Engineer: The target is UPF0102 protein DBX44_08940: MNERGRQGEDCAARFLERKGYRILARNYRTRFGEIDLIAQQGEFLAFVEVKTRTENGWGRPAEAVSAAKQRRILLAAQEYLQLVACEWQPRFDVVEIITARGVPFLPRQIHHLEDAFCLPQGW

The starting nanobody, numbered sequentially rather than by an antibody scheme, is: EVQLLESGGGLVQPGGSLRLSCAASGRTLSKKEMSWVRQAPGKGPEWVSGIYPGSDNTYYADSVKGRFTISRDNSKNTLYLQMNSLRAEDTAVYYCAMMVPLMGELLLLYRGQGTLVTVSS

Predicted complex (target, then binder):
């Protein structure tokens, strides 16, 4: 993971903590996939993908996670859920961080998309 | 620790009935999607029936509609499958399964050891 990815992940973790989440794991890796952050609040257990982009690069909303990436996240989440035996409701989230150009790493906006995958075809 | 314990299987003649039970411990089953899955000898697993959390909404595979009924008793933390009009093709090991939806998929969290149902003359 490059320095900018690490900075984005740290930023996302602090943001979620300020919203009342407890960070249970970072960079959770399995044989078949990985999850950037696993965070818990209330009745929900969020499996979080962190995306970082610069401002003025694209004016569009956060893009969907690719099918291949979704599969890897799903397999890693399944392993975590089987090991941890929790009562919390699993959820997939995206945290998008929009930064200023250049250095240092300066977050301008943080967008938390809760349940980012729950809008399937036919909604 | 979560355990799912199936019971009620056995040998039955075609046209007969059985009721399978699945006692859950370590977790309340009313907050999870519960399913029955069966596996016939030499075949892959087949989804039989499911019941959604917090409601009595149920679904069934076409092969068992009208013959099987899934239900649960939250006070006993127990899932049931009433199987009527049994056929030889219903012969399988039946598993109680606790499921959770994530990213448009149903994830298997826990499964019992299964109970064998044999439909034979």
């Amino acid at each position: 993971m490059n320095e900018r990815g690490r900075q984005g992940e740290d930023c996302a973790a602090r943001f979620l903590e300020r919203k009342g989440y407890r960070i249970l794991a970072r960079n959770y890796r399995t044989r078949f996939g990985e999850i950037d952050l696993i965070a818990q609040q209330g009745e929900f257990l969020a499996f979080v993908e962190v995306k970082t982009r610069t401002e003025n690069g694209w004016g569009r909303p956060a893009e969907a996670v690719s099918a291949a990436k979704q599969r890897r996240i799903l397999l890693a989440a399944q392993e975590y859920l089987q090991l941890v035996a929790c009562e919390w409701q699993p959820r997939f989230d995206v945290v998008e961080i929009i930064t200023a150009r250049g250095v240092p790493f300066l977050p301008r906006q943080i967008h938390h998309l809760e349940d980012a995958f729950c809008l399937p075809q036919g909604w | 620790e979560v355990q799912l314990l199936e019971s009620g299987g056995g040998l039955v003649q075609p046209g007969g009935s059985l009721r399978l039970s699945c006692a859950a411990s370590g977790r309340t089953l009313s907050k999870k999607e519960m399913s029955w899955v069966r596996q016939a000898p030499g075949k892959g697993p087949e989804w039989v029936s499911g019941i959604y959390p917090g409601s009595d909404n149920t679904y069934y595979a076409d092969s068992v509609k009208g013959r099987f009924t899934i239900s649960r008793d939250n006070s006993k933390n127990t899932l049931y499958l009433q199987m009527n009009s049994l056929r030889a093709e219903d012969t399988a090991v039946y598993y109680c399964a606790m499921m959770v939806p994530l990213m448009g998929e149903l994830l298997l969290l826990y499964r019992g050891q299964g109970t064998l149902v044999t439909v034979s003359s």

Analyst: Every structure and binding effect here is a model's prediction, with nothing measured in an assay.

Engineer: Is the P101K variant a stronger or weaker binder than the starting design?

Analyst: Stronger, by prediction, so it becomes the current lead. In the binder's CDR3, P101 only grazes target Q89 and P90, and lysine just brushes P90. These contacts don't explain the gain, though removing proline's backbone constraint may let the loop settle more comfortably.

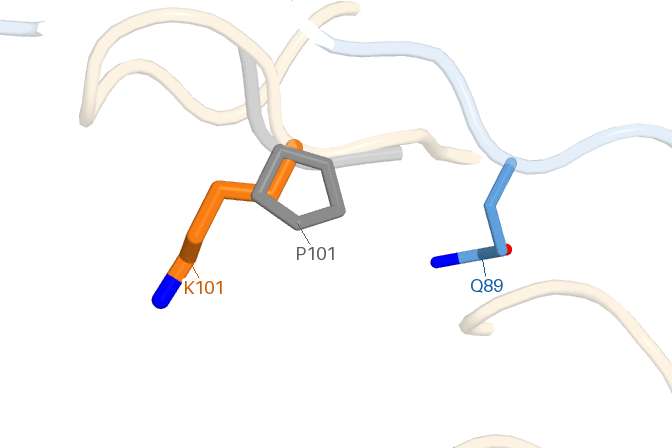
P101K near target Q89, with the old side chain gray, the new one orange and the target blue. In every panel, a dashed line is a polar contact in that particular model; some don't hold up in repeat predictions, and the text doesn't count them.

Engineer: Does adding K32R make a stronger binder?

Analyst: Yes, it is predicted to be stronger, and the replacement is kept. K32, in CDR1, makes only glancing contact with target C86, E87 and W88. Arginine hydrogen-bonds to the backbone of C86 and W88 and rests against E87. Its broad guanidinium group offers several hydrogen-bond donors, which probably suits the exposed backbone of this target loop.

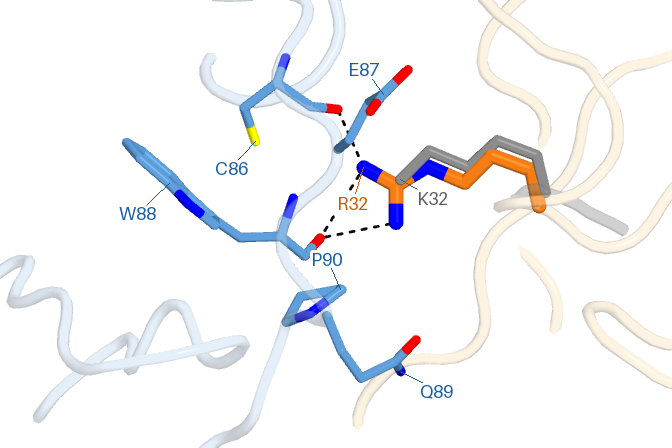
K32R beside the target stretch from C86 to P90.

Engineer: If the current lead acquires G104F, which way does binding move?

Analyst: Downward, the model predicts, so glycine stays. Binder G104, in CDR3, hardly meets target F117, whereas phenylalanine lies against it. An aromatic pairing looks attractive, but the loop may need glycine's flexibility or small size more than it needs another contact.

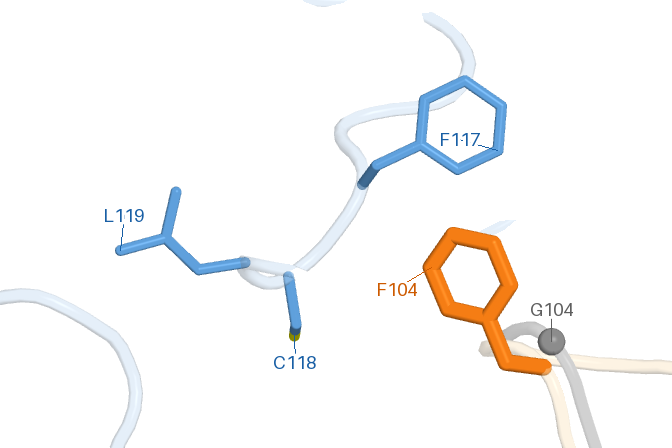
G104F with target F117, C118 and L119.

Engineer: Does L109N weaken the interaction with the target?

Analyst: Yes, the predicted interaction is far weaker. In CDR3, L109 sits against L81 on a target helix, while its backbone hydrogen-bonds to target Q82. The asparagine design cannot be placed reliably, so its contacts are unknown. A short polar amide is presumably a poor partner for the hydrophobic L81.

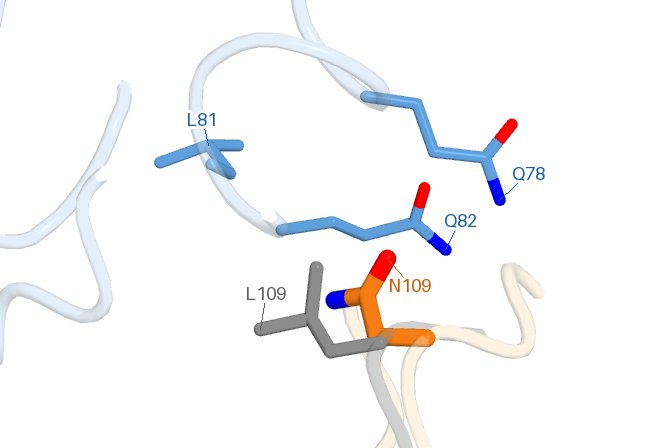
L109N overlaid on the current lead's pose, with target Q78, L81 and Q82.

Engineer: Imagine a design that differs from the current lead only by Y110K. How does its affinity compare?

Analyst: Its expected affinity is much lower. Binder Y110, also in CDR3, hydrogen-bonds to the backbone of target Q82, while lysine finds no lasting contact. The rigid tyrosine ring may hold its hydroxyl in place in a way a flexible lysine cannot imitate.

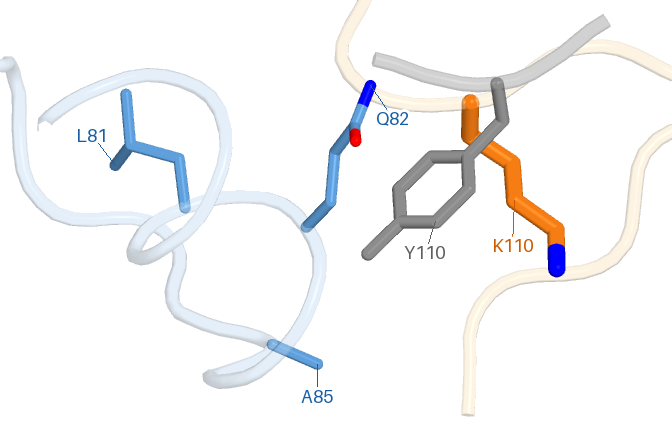
Y110K near target L81, Q82 and A85.

Engineer: Is the R32H variant stronger or weaker than the current lead?

Analyst: Weaker, as modelled. Histidine loses the arginine's hydrogen bonds to target C86 and W88 and its contact with E87, probably because it is too short. Elsewhere, binder R27 gains a hydrogen bond to the backbone of target L81, binder K31 a salt bridge to target E87, and binder L106 a contact with target W123, but these do not make up the difference.

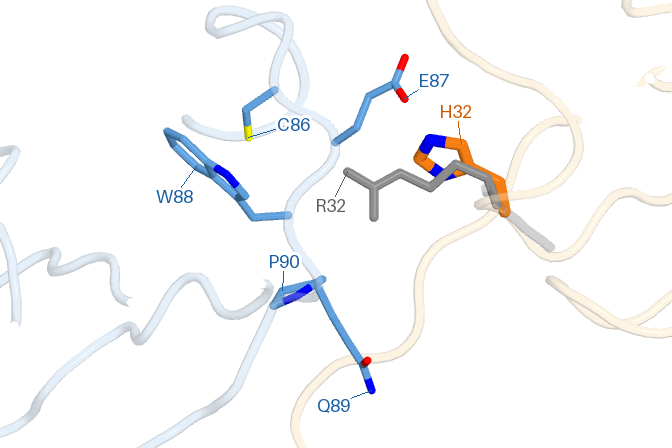
R32H facing target residues C86 through P90.

Engineer: Is R32F a stronger binder, then?

Analyst: No, it is predicted to bind about as well, and the current lead keeps arginine. Phenylalanine gives up the hydrogen bonds to target C86 and W88 but still leans on E87, and binder R27 picks up a hydrogen bond to the backbone of target V84. Since histidine loses the E87 contact and fares worse, reaching this loop may matter more than the particular way of engaging it.

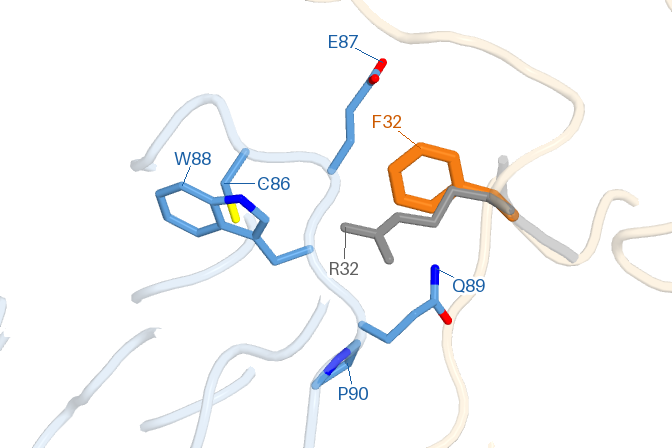
R32F alongside target C86, E87, W88, Q89 and P90.

Engineer: Suppose the current lead takes on L109F. Where does binding go?

Analyst: Sharply downward, in the prediction. Leucine's fit against target L81 and its backbone bond to Q82 give way to a complex with no dependable arrangement. Phenylalanine is hydrophobic too, so that property alone is not enough. Taken with asparagine, it suggests a site that needs leucine's size and shape.

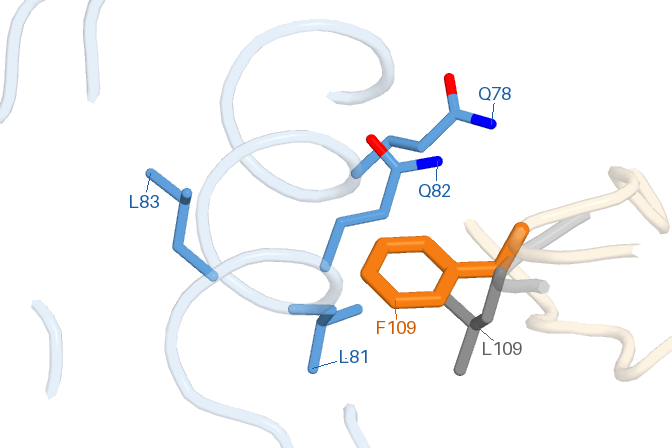
L109F superimposed on the current lead's pose, with target Q78, L81, Q82 and L83.

Engineer: Does T28I+L102D weaken the interaction?

Analyst: Yes, computed binding falls a long way. In the current lead, T28 of CDR1 hydrogen-bonds to target E87, and L102 of CDR3 nestles among target F47, L74, P90, R91 and F92. The variant's pose is uncertain. Isoleucine removes a hydroxyl, and aspartate brings a charge to a largely hydrophobic pocket. The latter looks costlier, but this design cannot separate the two.

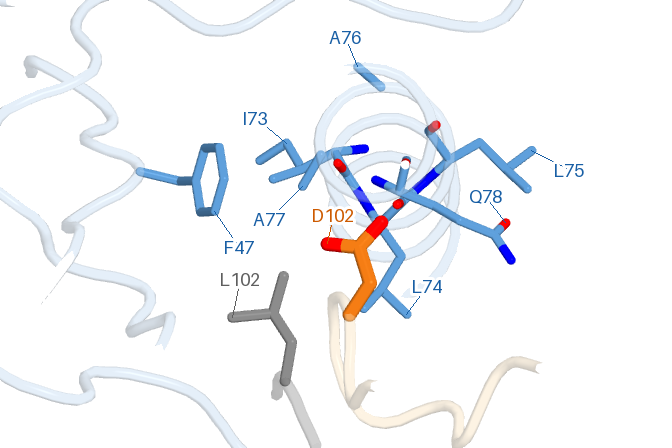
L102D laid onto the current lead's pose, with target F47 and residues I73 through Q78.

Engineer: Picture the current lead with only R27F changed. What happens to affinity?

Analyst: Predicted affinity is far lower. R27, in CDR1, hydrogen-bonds to the backbone of target A85 and lies along A85 and E87. No trustworthy pose emerges with phenylalanine. Its ring has neither hydrogen-bond donors nor a positive charge to complement E87, which plausibly accounts for the loss.

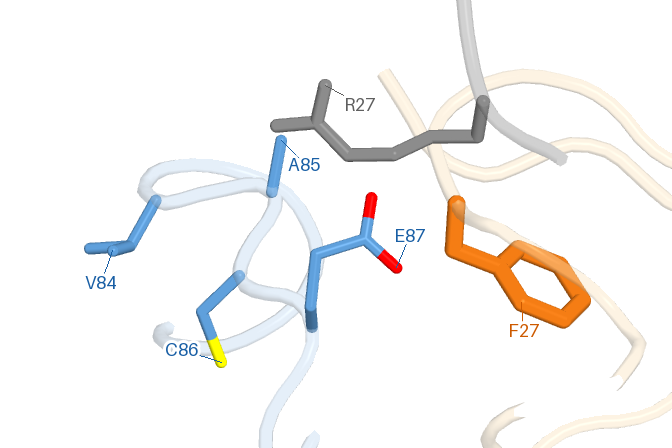
R27F by target V84, A85, C86 and E87.

Engineer: Is L102Q alone stronger or weaker than the current lead?

Analyst: Much weaker, according to the model. Leucine fills the pocket around target F47, L74 and F92, while the glutamine design has no convincing placement. Here binder T28 is intact and no charge is added, so even a neutral polar side chain seems unwelcome. That supports, without proving, the suspicion about aspartate at this position.

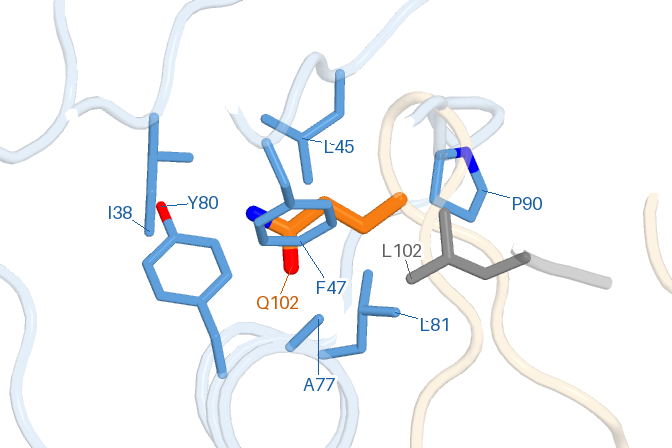
L102Q mapped onto the current lead's pose, among target residues including F47, A77, L81 and P90.

Engineer: Is the G104Y variant a stronger binder?

Analyst: No, it is predicted to be far weaker. Where glycine skims target F117, tyrosine contacts target L119 and P120 instead. Both aromatic replacements add contact yet rank lower, which suggests that a bulky residue here disturbs the binder's CDR3 loop.

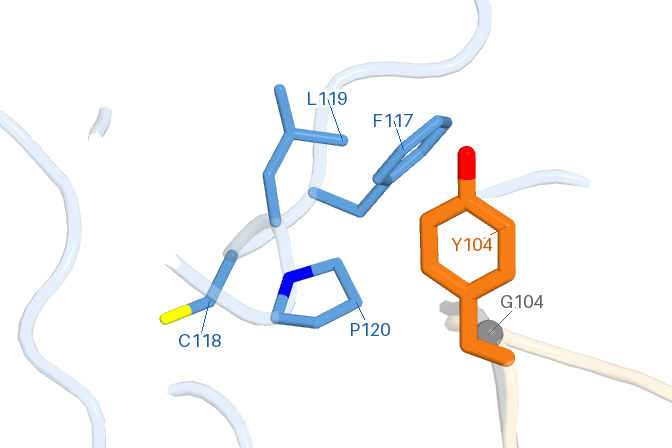
G104Y with target F117, C118, L119 and P120.

Engineer: If L108I goes into the current lead, in which direction does binding move?

Analyst: Steeply downward, by prediction. The backbone of L108, in CDR3, hydrogen-bonds to target Q78 and Q82, and with isoleucine only the Q78 bond remains. Binder R32 also stops resting on target E87, although binder V100 gains contact with target L81. Isoleucine branches right next to the main chain, so this seemingly mild replacement may shift a backbone that itself does the binding.

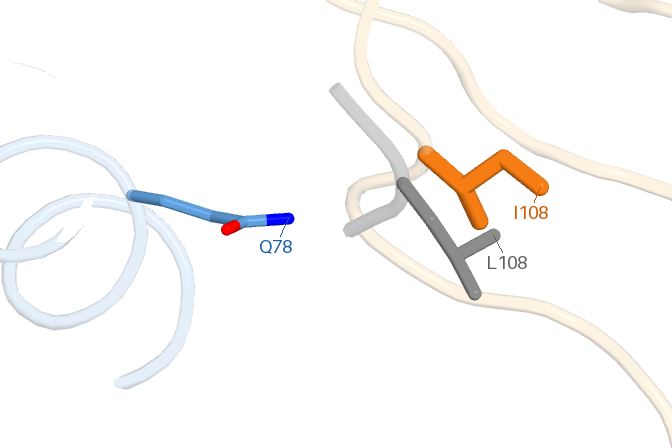
L108I next to target Q78.

Engineer: Does E33I weaken the interaction?

Analyst: No, the modelled interaction tightens, and E33I joins P101K and K32R in the current lead. Neither glutamate nor isoleucine at this CDR1 position keeps any contact with the target, so the contacts offer no explanation. An indirect effect on the binder's loop structure or charge is possible.

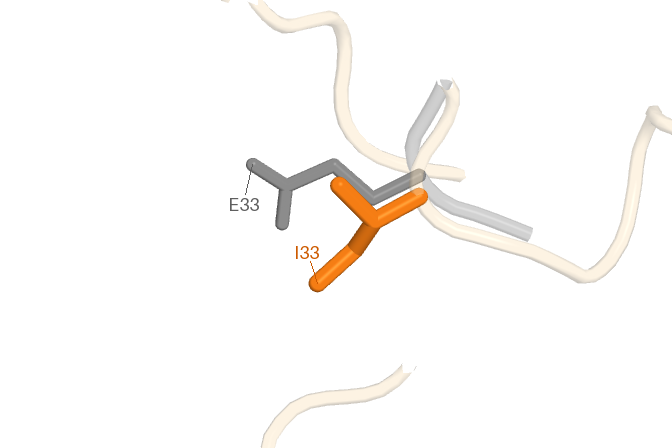
E33I, with no target residue close enough to be drawn.

Engineer: Consider a design differing from this lead only by E105V. How does its affinity compare?

Analyst: Expected affinity is roughly unchanged, so the current lead stands. Both glutamate and valine at this CDR3 position lie against target L74, while binder M103 loses its contact with target I73. Valine seems the more natural partner for a leucine, but on its own it brings no clear benefit.

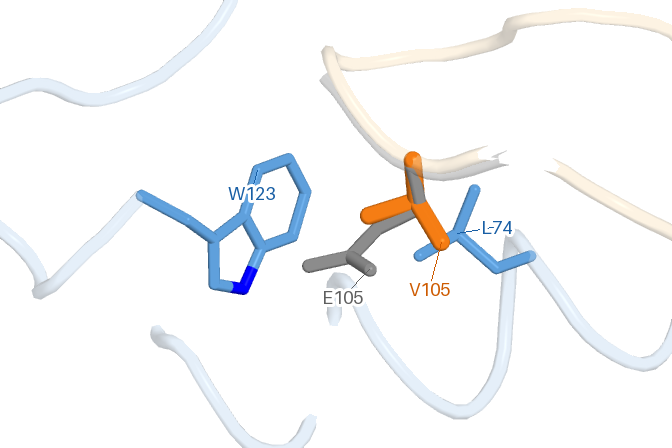
E105V with target L74 and W123.

Engineer: Is the T28N variant stronger or weaker than the current lead?

Analyst: Neither, it is predicted to be about on par, and threonine stays. Binder T28 hydrogen-bonds to target E87, whereas asparagine only brushes it. That hydrogen bond therefore appears to contribute little.

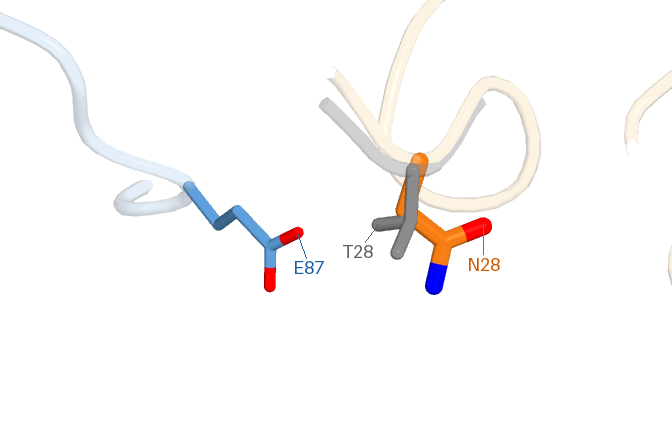
T28N beside target E87.

Engineer: Is L29F+E105V a stronger binder?

Analyst: Yes, it is computed to be stronger, and both replacements enter the current lead. Position 29, in CDR1, has no stable target contact as either leucine or phenylalanine, and V105 keeps the contact with target L74. Binder T28 gains contact with target C86 but loses its hydrogen bond to E87, while binder R27 and R32 stop resting on target A85 and E87, respectively. Because E105V alone is about neutral, the gain likely comes from L29F or from the combination, perhaps through a reshaping of CDR1.

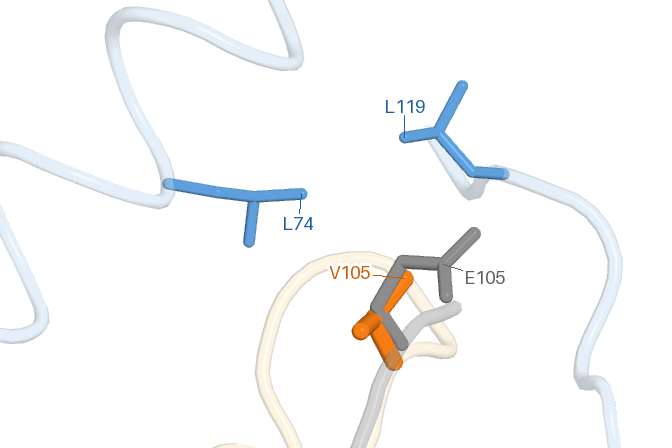
E105V in the L29F+E105V design, with target L74 and L119.

Engineer: Suppose the current lead acquires M103K. Which way does binding move?

Analyst: Far downward, the model predicts. M103, in CDR3, fits against target Q70, L74 and F92. Lysine turns instead toward target D115, F117 and L119, forming a salt bridge with D115 and hydrogen bonds to the backbone of D115 and F117. Meanwhile binder L102 loses target F47, and binder V105 loses target L74. The new polar bonds apparently cannot repay the lost hydrophobic packing.

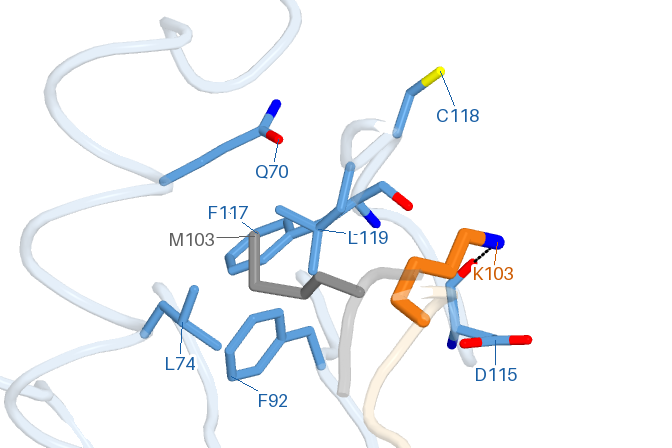
M103K among target residues including Q70, L74, F92, D115 and F117.

Engineer: Which design ranks best overall?

Analyst: The one carrying L29F+K32R+E33I+P101K+E105V. It is predicted to bind far better than the starting design, and its interface is modelled with confidence. Its sequence is: EVQLLESGGGLVQPGGSLRLSCAASGRTFSKRIMSWVRQAPGKGPEWVSGIYPGSDNTYYADSVKGRFTISRDNSKNTLYLQMNSLRAEDTAVYYCAMMVKLMGVLLLLYRGQGTLVTVSS

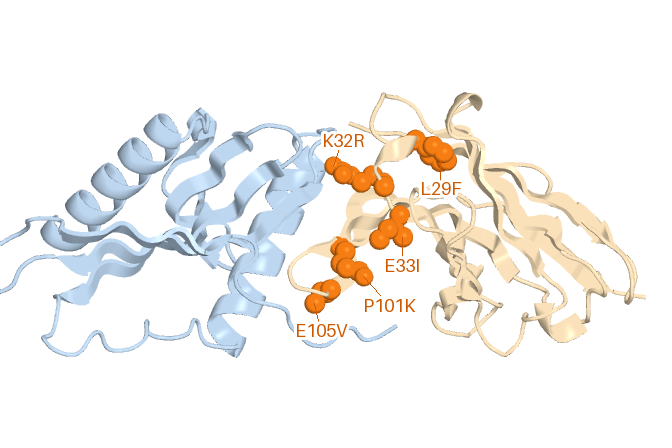
The whole final complex, with the target pale blue, the binder pale orange and the side chains that differ from the start as orange spheres.

Engineer: What does this target want from a binder?

Analyst: The predictions favor a hydrophobic CDR3 core, with binder L102 and M103 covering the patch around target F47, L74 and F92, flanked by binder V100, V105 and L107. Along the target helix bearing Q78, L81 and Q82, they favor leucine at binder positions 108 and 109 and tyrosine at 110, which combine a close fit with hydrogen bonds involving the backbone.

Against the target loop from A85 to W88, they favor arginine at binder position 27 and arginine or phenylalanine at 32, while 28 accepts threonine or asparagine. They also favor binder K101 and I33, and F29 alongside V105, although positions 29, 33 and 101 make little or no direct contact.

They argue against polar or charged replacements at binder positions 102 and 103, aromatic bulk at 104, phenylalanine at 27, histidine at 32, isoleucine at 108, asparagine or phenylalanine at 109, and lysine at 110. Added contacts do not ensure better predicted binding, especially when they come at the expense of the hydrophobic core.